# Fitting a minibinder to a hydrophobic patch on a polyketide cyclase family protein

A phenylalanine juts from a helix of the target, and the starting minibinder surrounds its ring with side chains. The target is a polyketide cyclase/dehydrase/lipid transport protein from Bacteroidota. All structures here are computed, so every effect on binding is a prediction rather than a measurement.

Target sequence: MKYTVTNTINRPLNVVAAKFMEPDGALHWMEGLQKIERLSGDPYKVGAKSRFHSLHKNKEFVIDETILEQNMPHQIKFGFTSPMGYNEVEMVFEPIDDSTTRQVNNSYFQLKGFMKIAGPLMKGMFKKQSFKYLEAFREFAEK

Starting binder, 73 residues: SEEERERRQVRKLVREIVKEIRRRLKGKGVEKEVEKAIKELRKTETIYEFFAVLKKFPVLGDILAYFLPFFFD

A model of the two together, with the target as the first chain:
Amino acid sequence: MKYTVTNTINRPLNVVAAKFMEPDGALHWMEGLQKIERLSGDPYKVGAKSRFHSLHKNKEFVIDETILEQNMPHQIKFGFTSPMGYNEVEMVFEPIDDSTTRQVNNSYFQLKGFMKIAGPLMKGMFKKQSFKYLEAFREFAEK
Amino acid sequence: SEEERERRQVRKLVREIVKEIRRRLKGKGVEKEVEKAIKELRKTETIYEFFAVLKKFPVLGDILAYFLPFFFD
Repeated sequence: MKYTVTNTINRPLNVVAAKFMEPDGALHWMEGLQKIERLSGDPYKVGAKSRFHSLHKNKEFVIDETILEQNMPHQIKFGFTSPMGYNEVEMVFEPIDDSTTRQVNNSYFQLKGFMKIAGPLMKGMFKKQSFKYLEAFREFAEK
Repeated sequence: SEEERERRQVRKLVREIVKEIRRRLKGKGVEKEVEKAIKELRKTETIYEFFAVLKKFPVLGDILAYFLPFFFD
């Protein structure tokens, strides 16, 4: 399953990129995120692995992140392992002008079992939630 | 119709998820709550109703977790 979500951030590319790469910055804008554990590799280098510890309804779960490609400030690609299985997100940051940046997130999901049925049915919900994360990051970056 | 197509796909999803629920929660002392949750899942006709039932029953938290990673990227 694949989809794309986009947003516009009223900040220059270099500011947006710096905010995205701020150490533990995701703790400020990702709902439910409790802790980022560095597992291996140099932060923000290809092959770097991190573990995101999250809570939902008093249930802890983890998402393991691997950096697959890194071309910041313009592009970064992540692989995620979670209870759902595996997904990838490619983030592209494009300057619209000297004060405005377009964010494009391309998502890919490797669906198995009942998720092969649920995923297509929930695609609109997933896109809507992914856009909420883009909006939360925009608010963080524009502070 | 798109509504009848969704209804058929939700029924198929419920059949598959009931197998997973029983497999994961077998022998954990929650069988009465599990059967109540399954009964409600079988009444759902839309993906929104299905997800609402998952959220309603804490015993289904492990199944709900399959969907939470979609909300973290």

That phenylalanine is Phe114, which begins a greasy helical stretch of the target running through Ile117, Ala118, Leu121, Met122 and Met125. The site also includes target His56, Lys57, Lys59 and Phe61. Each round alters the template, meaning the best design so far. Changes come in pairs, so their separate effects remain uncertain.

## Round 1

Changing binder isoleucine 17 to valine and leucine 64 to tyrosine gives a design that scores far above the start. Val17, in helix 1, still touches target Phe114. In helix 4, Leu64 had no steady partner, whereas Tyr64 rests against target His56 and hydrogen-bonds to it, a plausible contribution to the gain. Both changes enter the template.

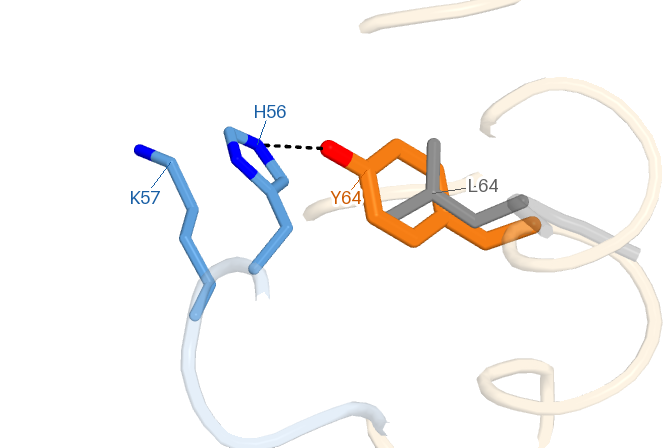
Leucine 64 to tyrosine, with the old side chain gray, the new one orange, and target His56 and Lys57 blue. Only one of the repeated predictions is pictured each time, with dashes for its possible hydrogen bonds; only those that persist from model to model count as bonds in the text.

## Round 2

Leucine 13 to asparagine, with isoleucine 63 to glutamate, is predicted to be very harmful, and the binder cannot be placed reliably. Its Leu13 lay across target Phe114, Ile117 and Ala118, while its Ile63 grazed Phe114. Polar groups probably suit this oily surface poorly, since burying them costs hydrogen bonds to water.

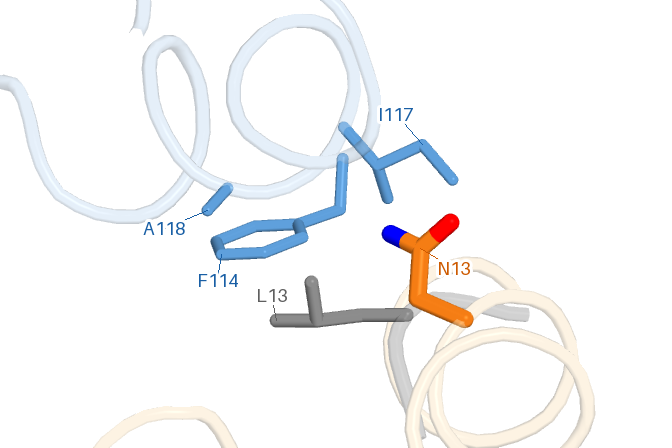
Leucine 13 to asparagine, laid onto the template's pose beside target Phe114, Ile117 and Ala118.

## Round 3

With phenylalanine 51 changed to leucine and aspartate 73 to proline, the design scores below the template. Leu51, in helix 3, keeps target Met122 and adds Met125. At the binder's tip, proline trades target Val89 and a hydrogen bond to Ser130 for Met30 and Tyr133. That lost bond may matter, as may binder Leu13 slipping off target Phe114 and Ile117.

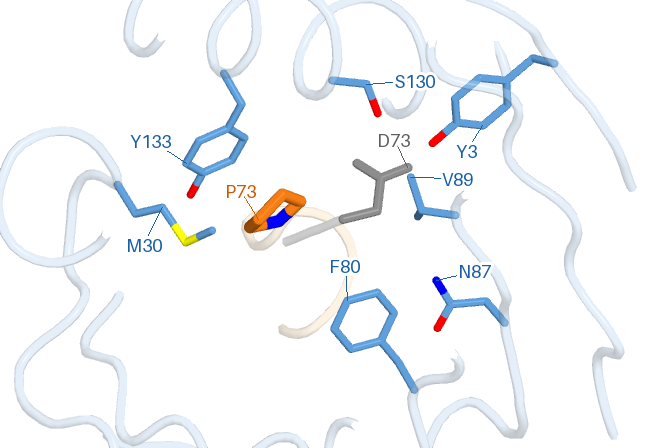
Aspartate 73 to proline, near target Met30, Val89, Ser130 and Tyr133.

## Round 4

Tyrosine 66 to proline and phenylalanine 72 to aspartate together score far below the template. Pro66 keeps target Pro83 but loses Met84 and Phe114, and it may distort helix 4. The pose shifts, and Asp72 leaves target Phe61, Ile63 and Tyr133 for a hydrogen bond to His56 and a salt bridge with Lys57. These polar links apparently cannot make up the difference.

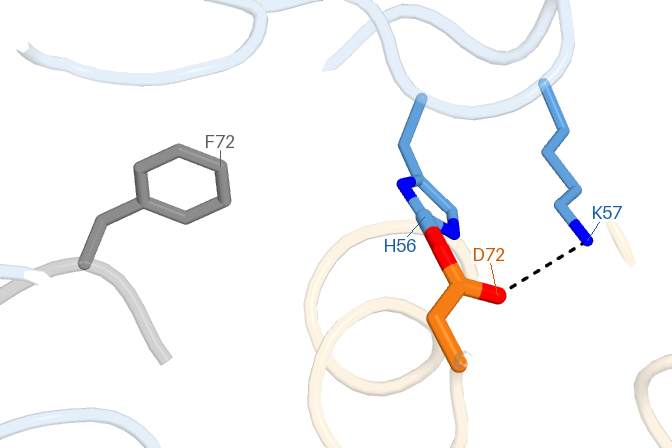
Phenylalanine 72 to aspartate by target His56 and Lys57, with the old binder laid onto the new pose.

## Round 5

Next come valine 17 to tyrosine and phenylalanine 71 to tryptophan, a pair predicted to be very harmful. No trustworthy pose emerges. Val17 sat against target Phe114, and Phe71, in the binder's tail, nestled among target Met122, Met125, Phe126 and Gln129. Either larger replacement may overfill its space.

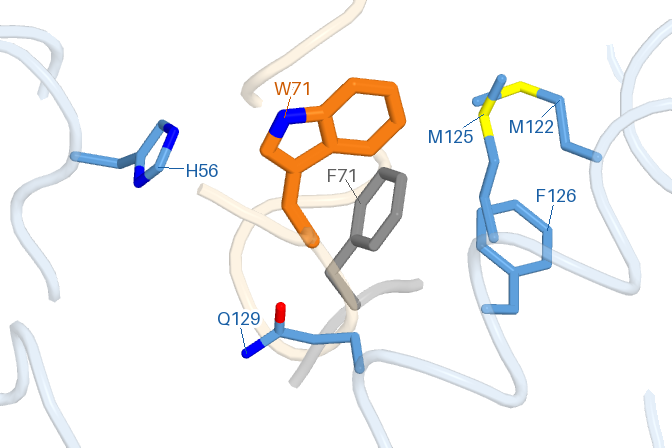
Phenylalanine 71 to tryptophan, overlaid on the template's pose near target Met122, Met125, Phe126 and Gln129.

## Round 6

Proline 69 to methionine, with phenylalanine 71 to valine, scores below the template. Met69, in helix 4, retains target Phe61 and Ile63 but drops Ser82. Val71 only brushes target Met122, suggesting that it is too short to cover the surface the ring reached.

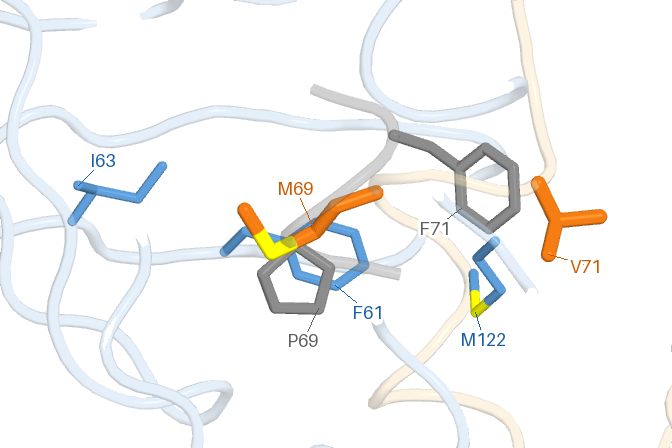
Proline 69 to methionine and phenylalanine 71 to valine, with target Phe61, Ile63 and Met122 in the new pose.

## Round 7

Changing glutamate 16 to aspartate and phenylalanine 67 to tyrosine is predicted to be very harmful, leaving the binder's placement uncertain. Glu16 only skimmed target Phe114 and Ile117, but Phe67 sat among target Phe114, Met115, Ala118 and Met122. An added hydroxyl may find neither room nor a polar partner there.

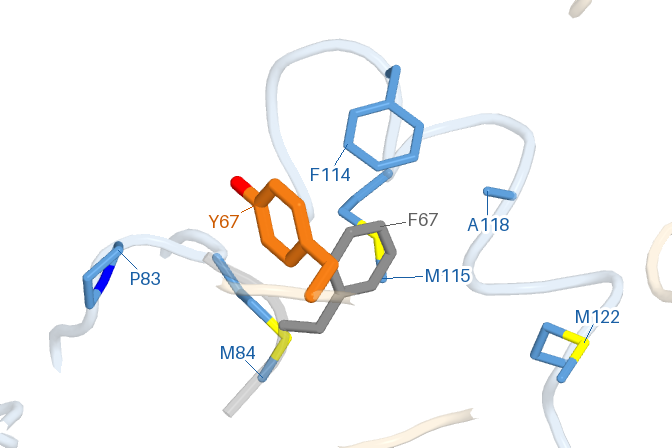
Phenylalanine 67 to tyrosine, among target Phe114, Met115, Ala118 and Met122.

## Round 8

The pairing of phenylalanine 71 to aspartate and aspartate 73 to asparagine scores far below the template. The pose shifts and both residues move to target Lys57, Asn73 through a backbone hydrogen bond. Charged Asp71 is probably a poor match for the methionine-rich patch it leaves. Binder Leu13 also loses target Phe114 and Ile117.

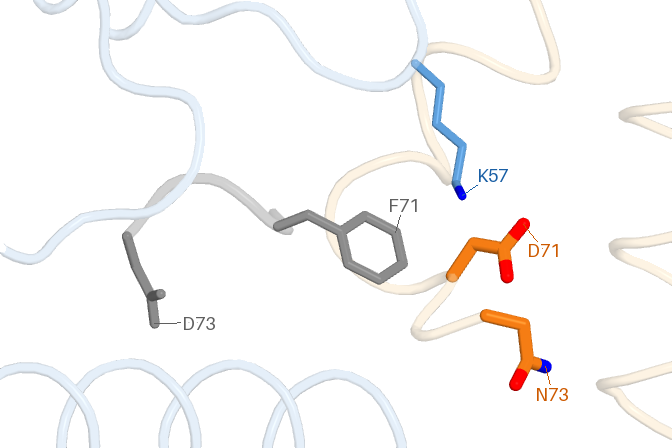
Phenylalanine 71 to aspartate and aspartate 73 to asparagine, beside target Lys57 in the new pose.

## Round 9

Aspartate 62 to glutamine plus proline 69 to tyrosine is predicted to be harmful. Gln62, in helix 4, gives up a negative charge and a faint contact with target Lys59. Tyr69 keeps target Ile63 and Ser82 but exchanges Phe61 for Met84, perhaps because its ring cannot sit where compact proline did.

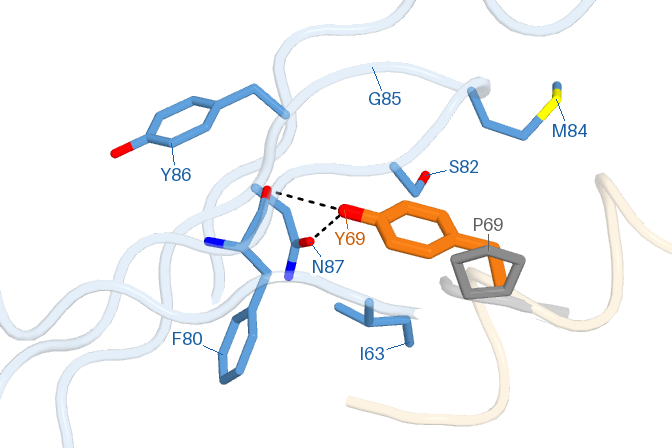
Proline 69 to tyrosine, near target Ile63, Ser82 and Met84.

## Round 10

After changing tyrosine 48 to aspartate and phenylalanine 72 to leucine, the design scores far below the template. Asp48 loses the tyrosine's hold on target Met125, and neighboring binder Ile47 leaves target Leu121, suggesting that helix 3 is less well seated. Leu72 keeps target Phe61 but swaps Ile63 and Tyr133 for His56.

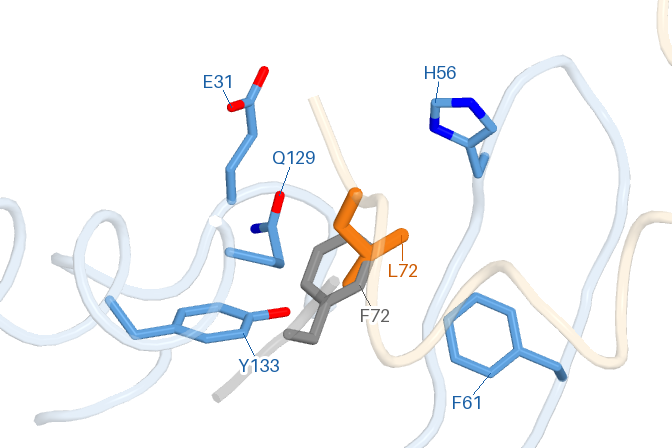
Phenylalanine 72 to leucine in the new pose, with target His56, Phe61 and Tyr133.

## Round 11

Aspartate 62 to lysine and phenylalanine 71 to leucine are together predicted to be harmful. Lys62 loses the light contact with target Lys59, possibly through repulsion. Leu71 reaches only Met122 of the ring's former target partners, so being hydrophobic may not be enough at this position.

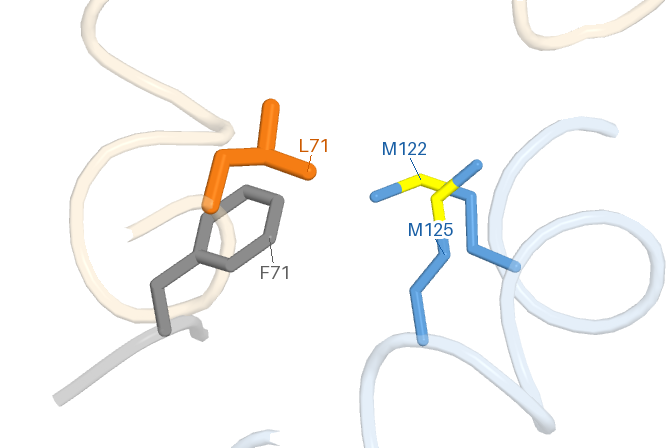
Phenylalanine 71 to leucine, by target Met122 and Met125 in the new pose.

## Round 12

Changing binder isoleucine 47 to methionine and isoleucine 63 to leucine scores far below the template, with no dependable pose. Ile47, in helix 3, met target Leu121, Met122 and Met125, while binder Ile63 lightly touched target Phe114. Both replacements stay hydrophobic, and the contacts do not explain so large a drop.

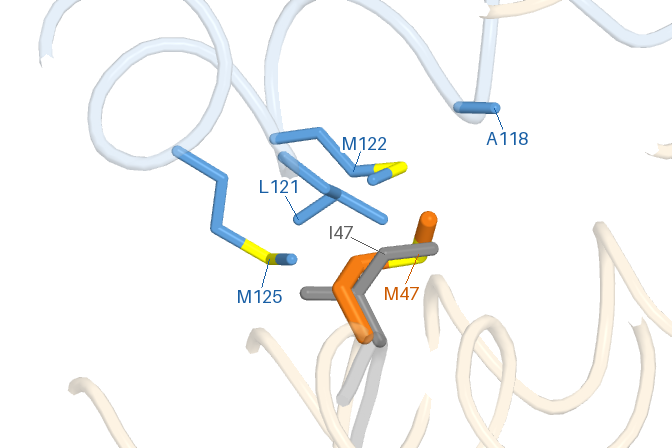
Isoleucine 47 to methionine, facing target Ala118, Leu121, Met122 and Met125.

## Round 13

Tyrosine 64 to arginine, with phenylalanine 72 to proline, scores above the template. Arg64 gives up the hydrogen bond to target His56 and sits near the like charge of Lys57, which hardly explains a gain. The pose shifts, however, and Pro72 trades the ring's packing for a backbone hydrogen bond to target Lys57.

Binder Glu16 and Ile63 also settle against target Phe114, with Glu16 reaching Ile117 too. The benefit may come from this overall reseating. Both changes join the template.

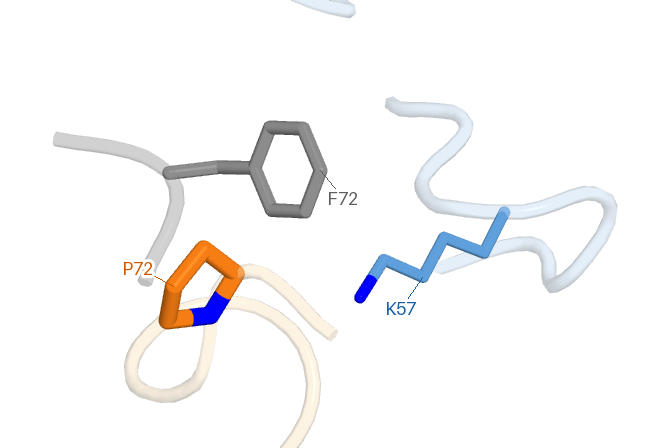
Phenylalanine 72 to proline beside target Lys57, with the old binder laid onto the new pose.

## Round 14

On the new template, glutamate 16 to tryptophan and phenylalanine 67 to leucine are predicted to be very harmful. The complex cannot be modeled with confidence. Tryptophan may crowd target Phe114 and Ile117, where Glu16 lay, and leucine may underfill the space beside target Met115, Ala118 and Met122.

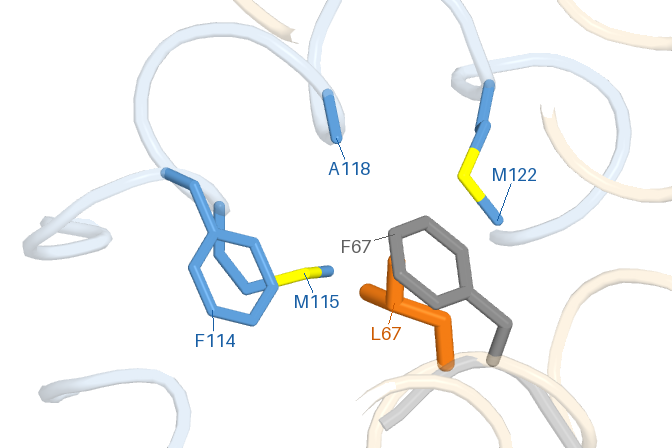
Phenylalanine 67 to leucine, laid onto the template's pose with target Phe114, Met115, Ala118 and Met122.

## Round 15

A variant combining leucine 13 to tyrosine and valine 17 to isoleucine scores far below the template and has no reliable placement. Leu13 fitted against target Phe114, Ile117 and Ala118, where tyrosine could be too bulky. Ile17 touched target Phe114 in the starting design, which makes it the less obvious suspect without clearing it.

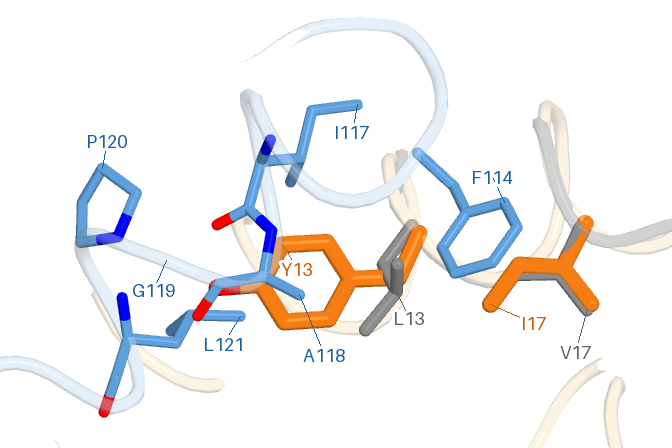
Leucine 13 to tyrosine and valine 17 to isoleucine, overlaid on the template's pose by target Phe114, Ile117 and Ala118.

## Round 16

Glutamine 9 to phenylalanine, again with valine 17 to isoleucine, is predicted to be very harmful. The pose is unresolved. Gln9, in helix 1, leaned on target Leu121, and a rigid ring may not fit there. Ile17 is shared with the previous round, so its extra bulk beside target Phe114 could also contribute.

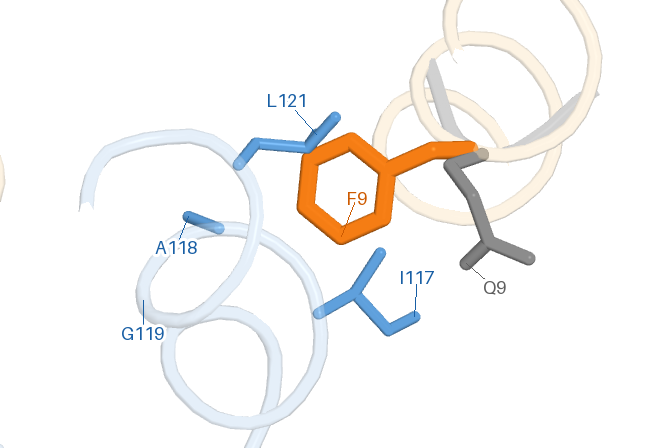
Glutamine 9 to phenylalanine, placed on the template's pose near target Ile117 and Leu121.

## Round 17

Alanine 65 to valine, alongside proline 69 to tyrosine, scores far below the template. Val65 loses a glancing contact with target Phe61, and its branched side chain may destabilize helix 4. Tyr69 keeps target Phe61 and adds Ile63 and Tyr133, but binder Phe70 loses target Met125 and binder Glu16 loses target Phe114. New contacts in one place can come at a cost elsewhere.

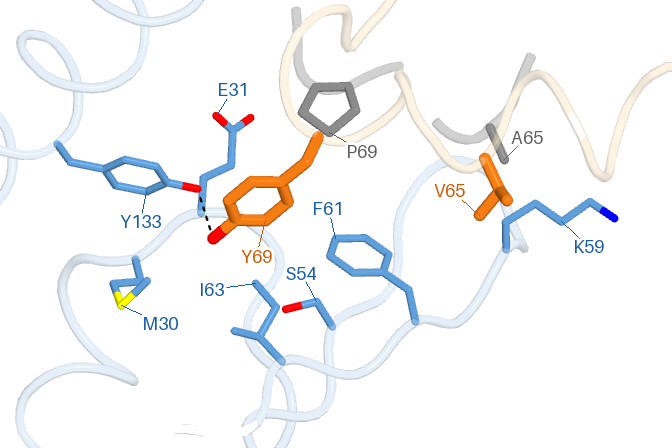
Alanine 65 to valine and proline 69 to tyrosine, near target Phe61, Ile63 and Tyr133.

## Round 18

Changing binder glycine 61 to valine and proline 69 to leucine is predicted to be harmful. Neither glycine nor valine steadily touches the target. Leu69 keeps target Phe61 and adds Ile63, while binder Phe70 loses target Met122 and Met125. Proline may help shape the end of helix 4 so that the neighboring ring sits well.

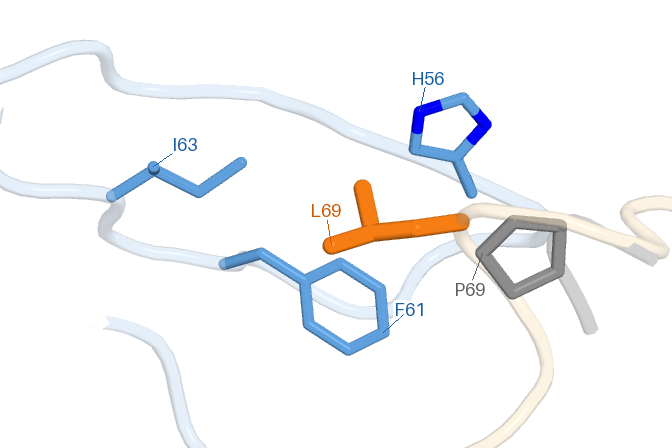
Proline 69 to leucine, beside target His56, Phe61 and Ile63.

## What this target wants from a binder

The best design is the template from round 13, which scores far above the start and differs from it by Val17, Arg64 and Pro72.

Final sequence: SEEERERRQVRKLVREVVKEIRRRLKGKGVEKEVEKAIKELRKTETIYEFFAVLKKFPVLGDIRAYFLPFFPD

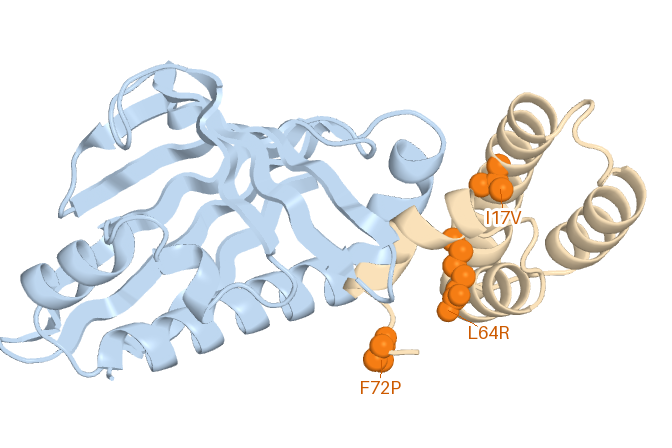
The final complex, with the target pale blue, the binder pale orange and side chains that differ from the start as orange spheres.

The predictions favor closely fitted hydrophobic cover from target Phe114 to Phe126. Binder helix 1 supplies modest aliphatic side chains, Leu13 and Val17, flanked by the longer, polar Gln9, Lys12, Glu16 and Glu20. Helix 3 adds branched Ile47 and aromatic Tyr48 over target Leu121, Met122 and Met125. Phenylalanine is favored at binder positions 67 and 71, and Phe70, though never varied, packs broadly alongside them.

Near the target's strands, the predictions favor binder Pro69 against target Phe61, acidic Asp62 paired with target Lys59, and a tail whose backbone hydrogen-bonds to target Lys57. Binder Arg64 and Pro72 are supported only as a pair.

Since no change is tested alone, the cautions are inferences too. The predictions disfavor polar or charged replacements at binder positions 13, 48 and 71, larger rings along helix 1, proline at 66, and replacing Pro69. Even conservative swaps at 47, 67 and 71 appear only in lower-scoring designs, which suggests that this surface asks for a matching shape as well as a greasy side chain.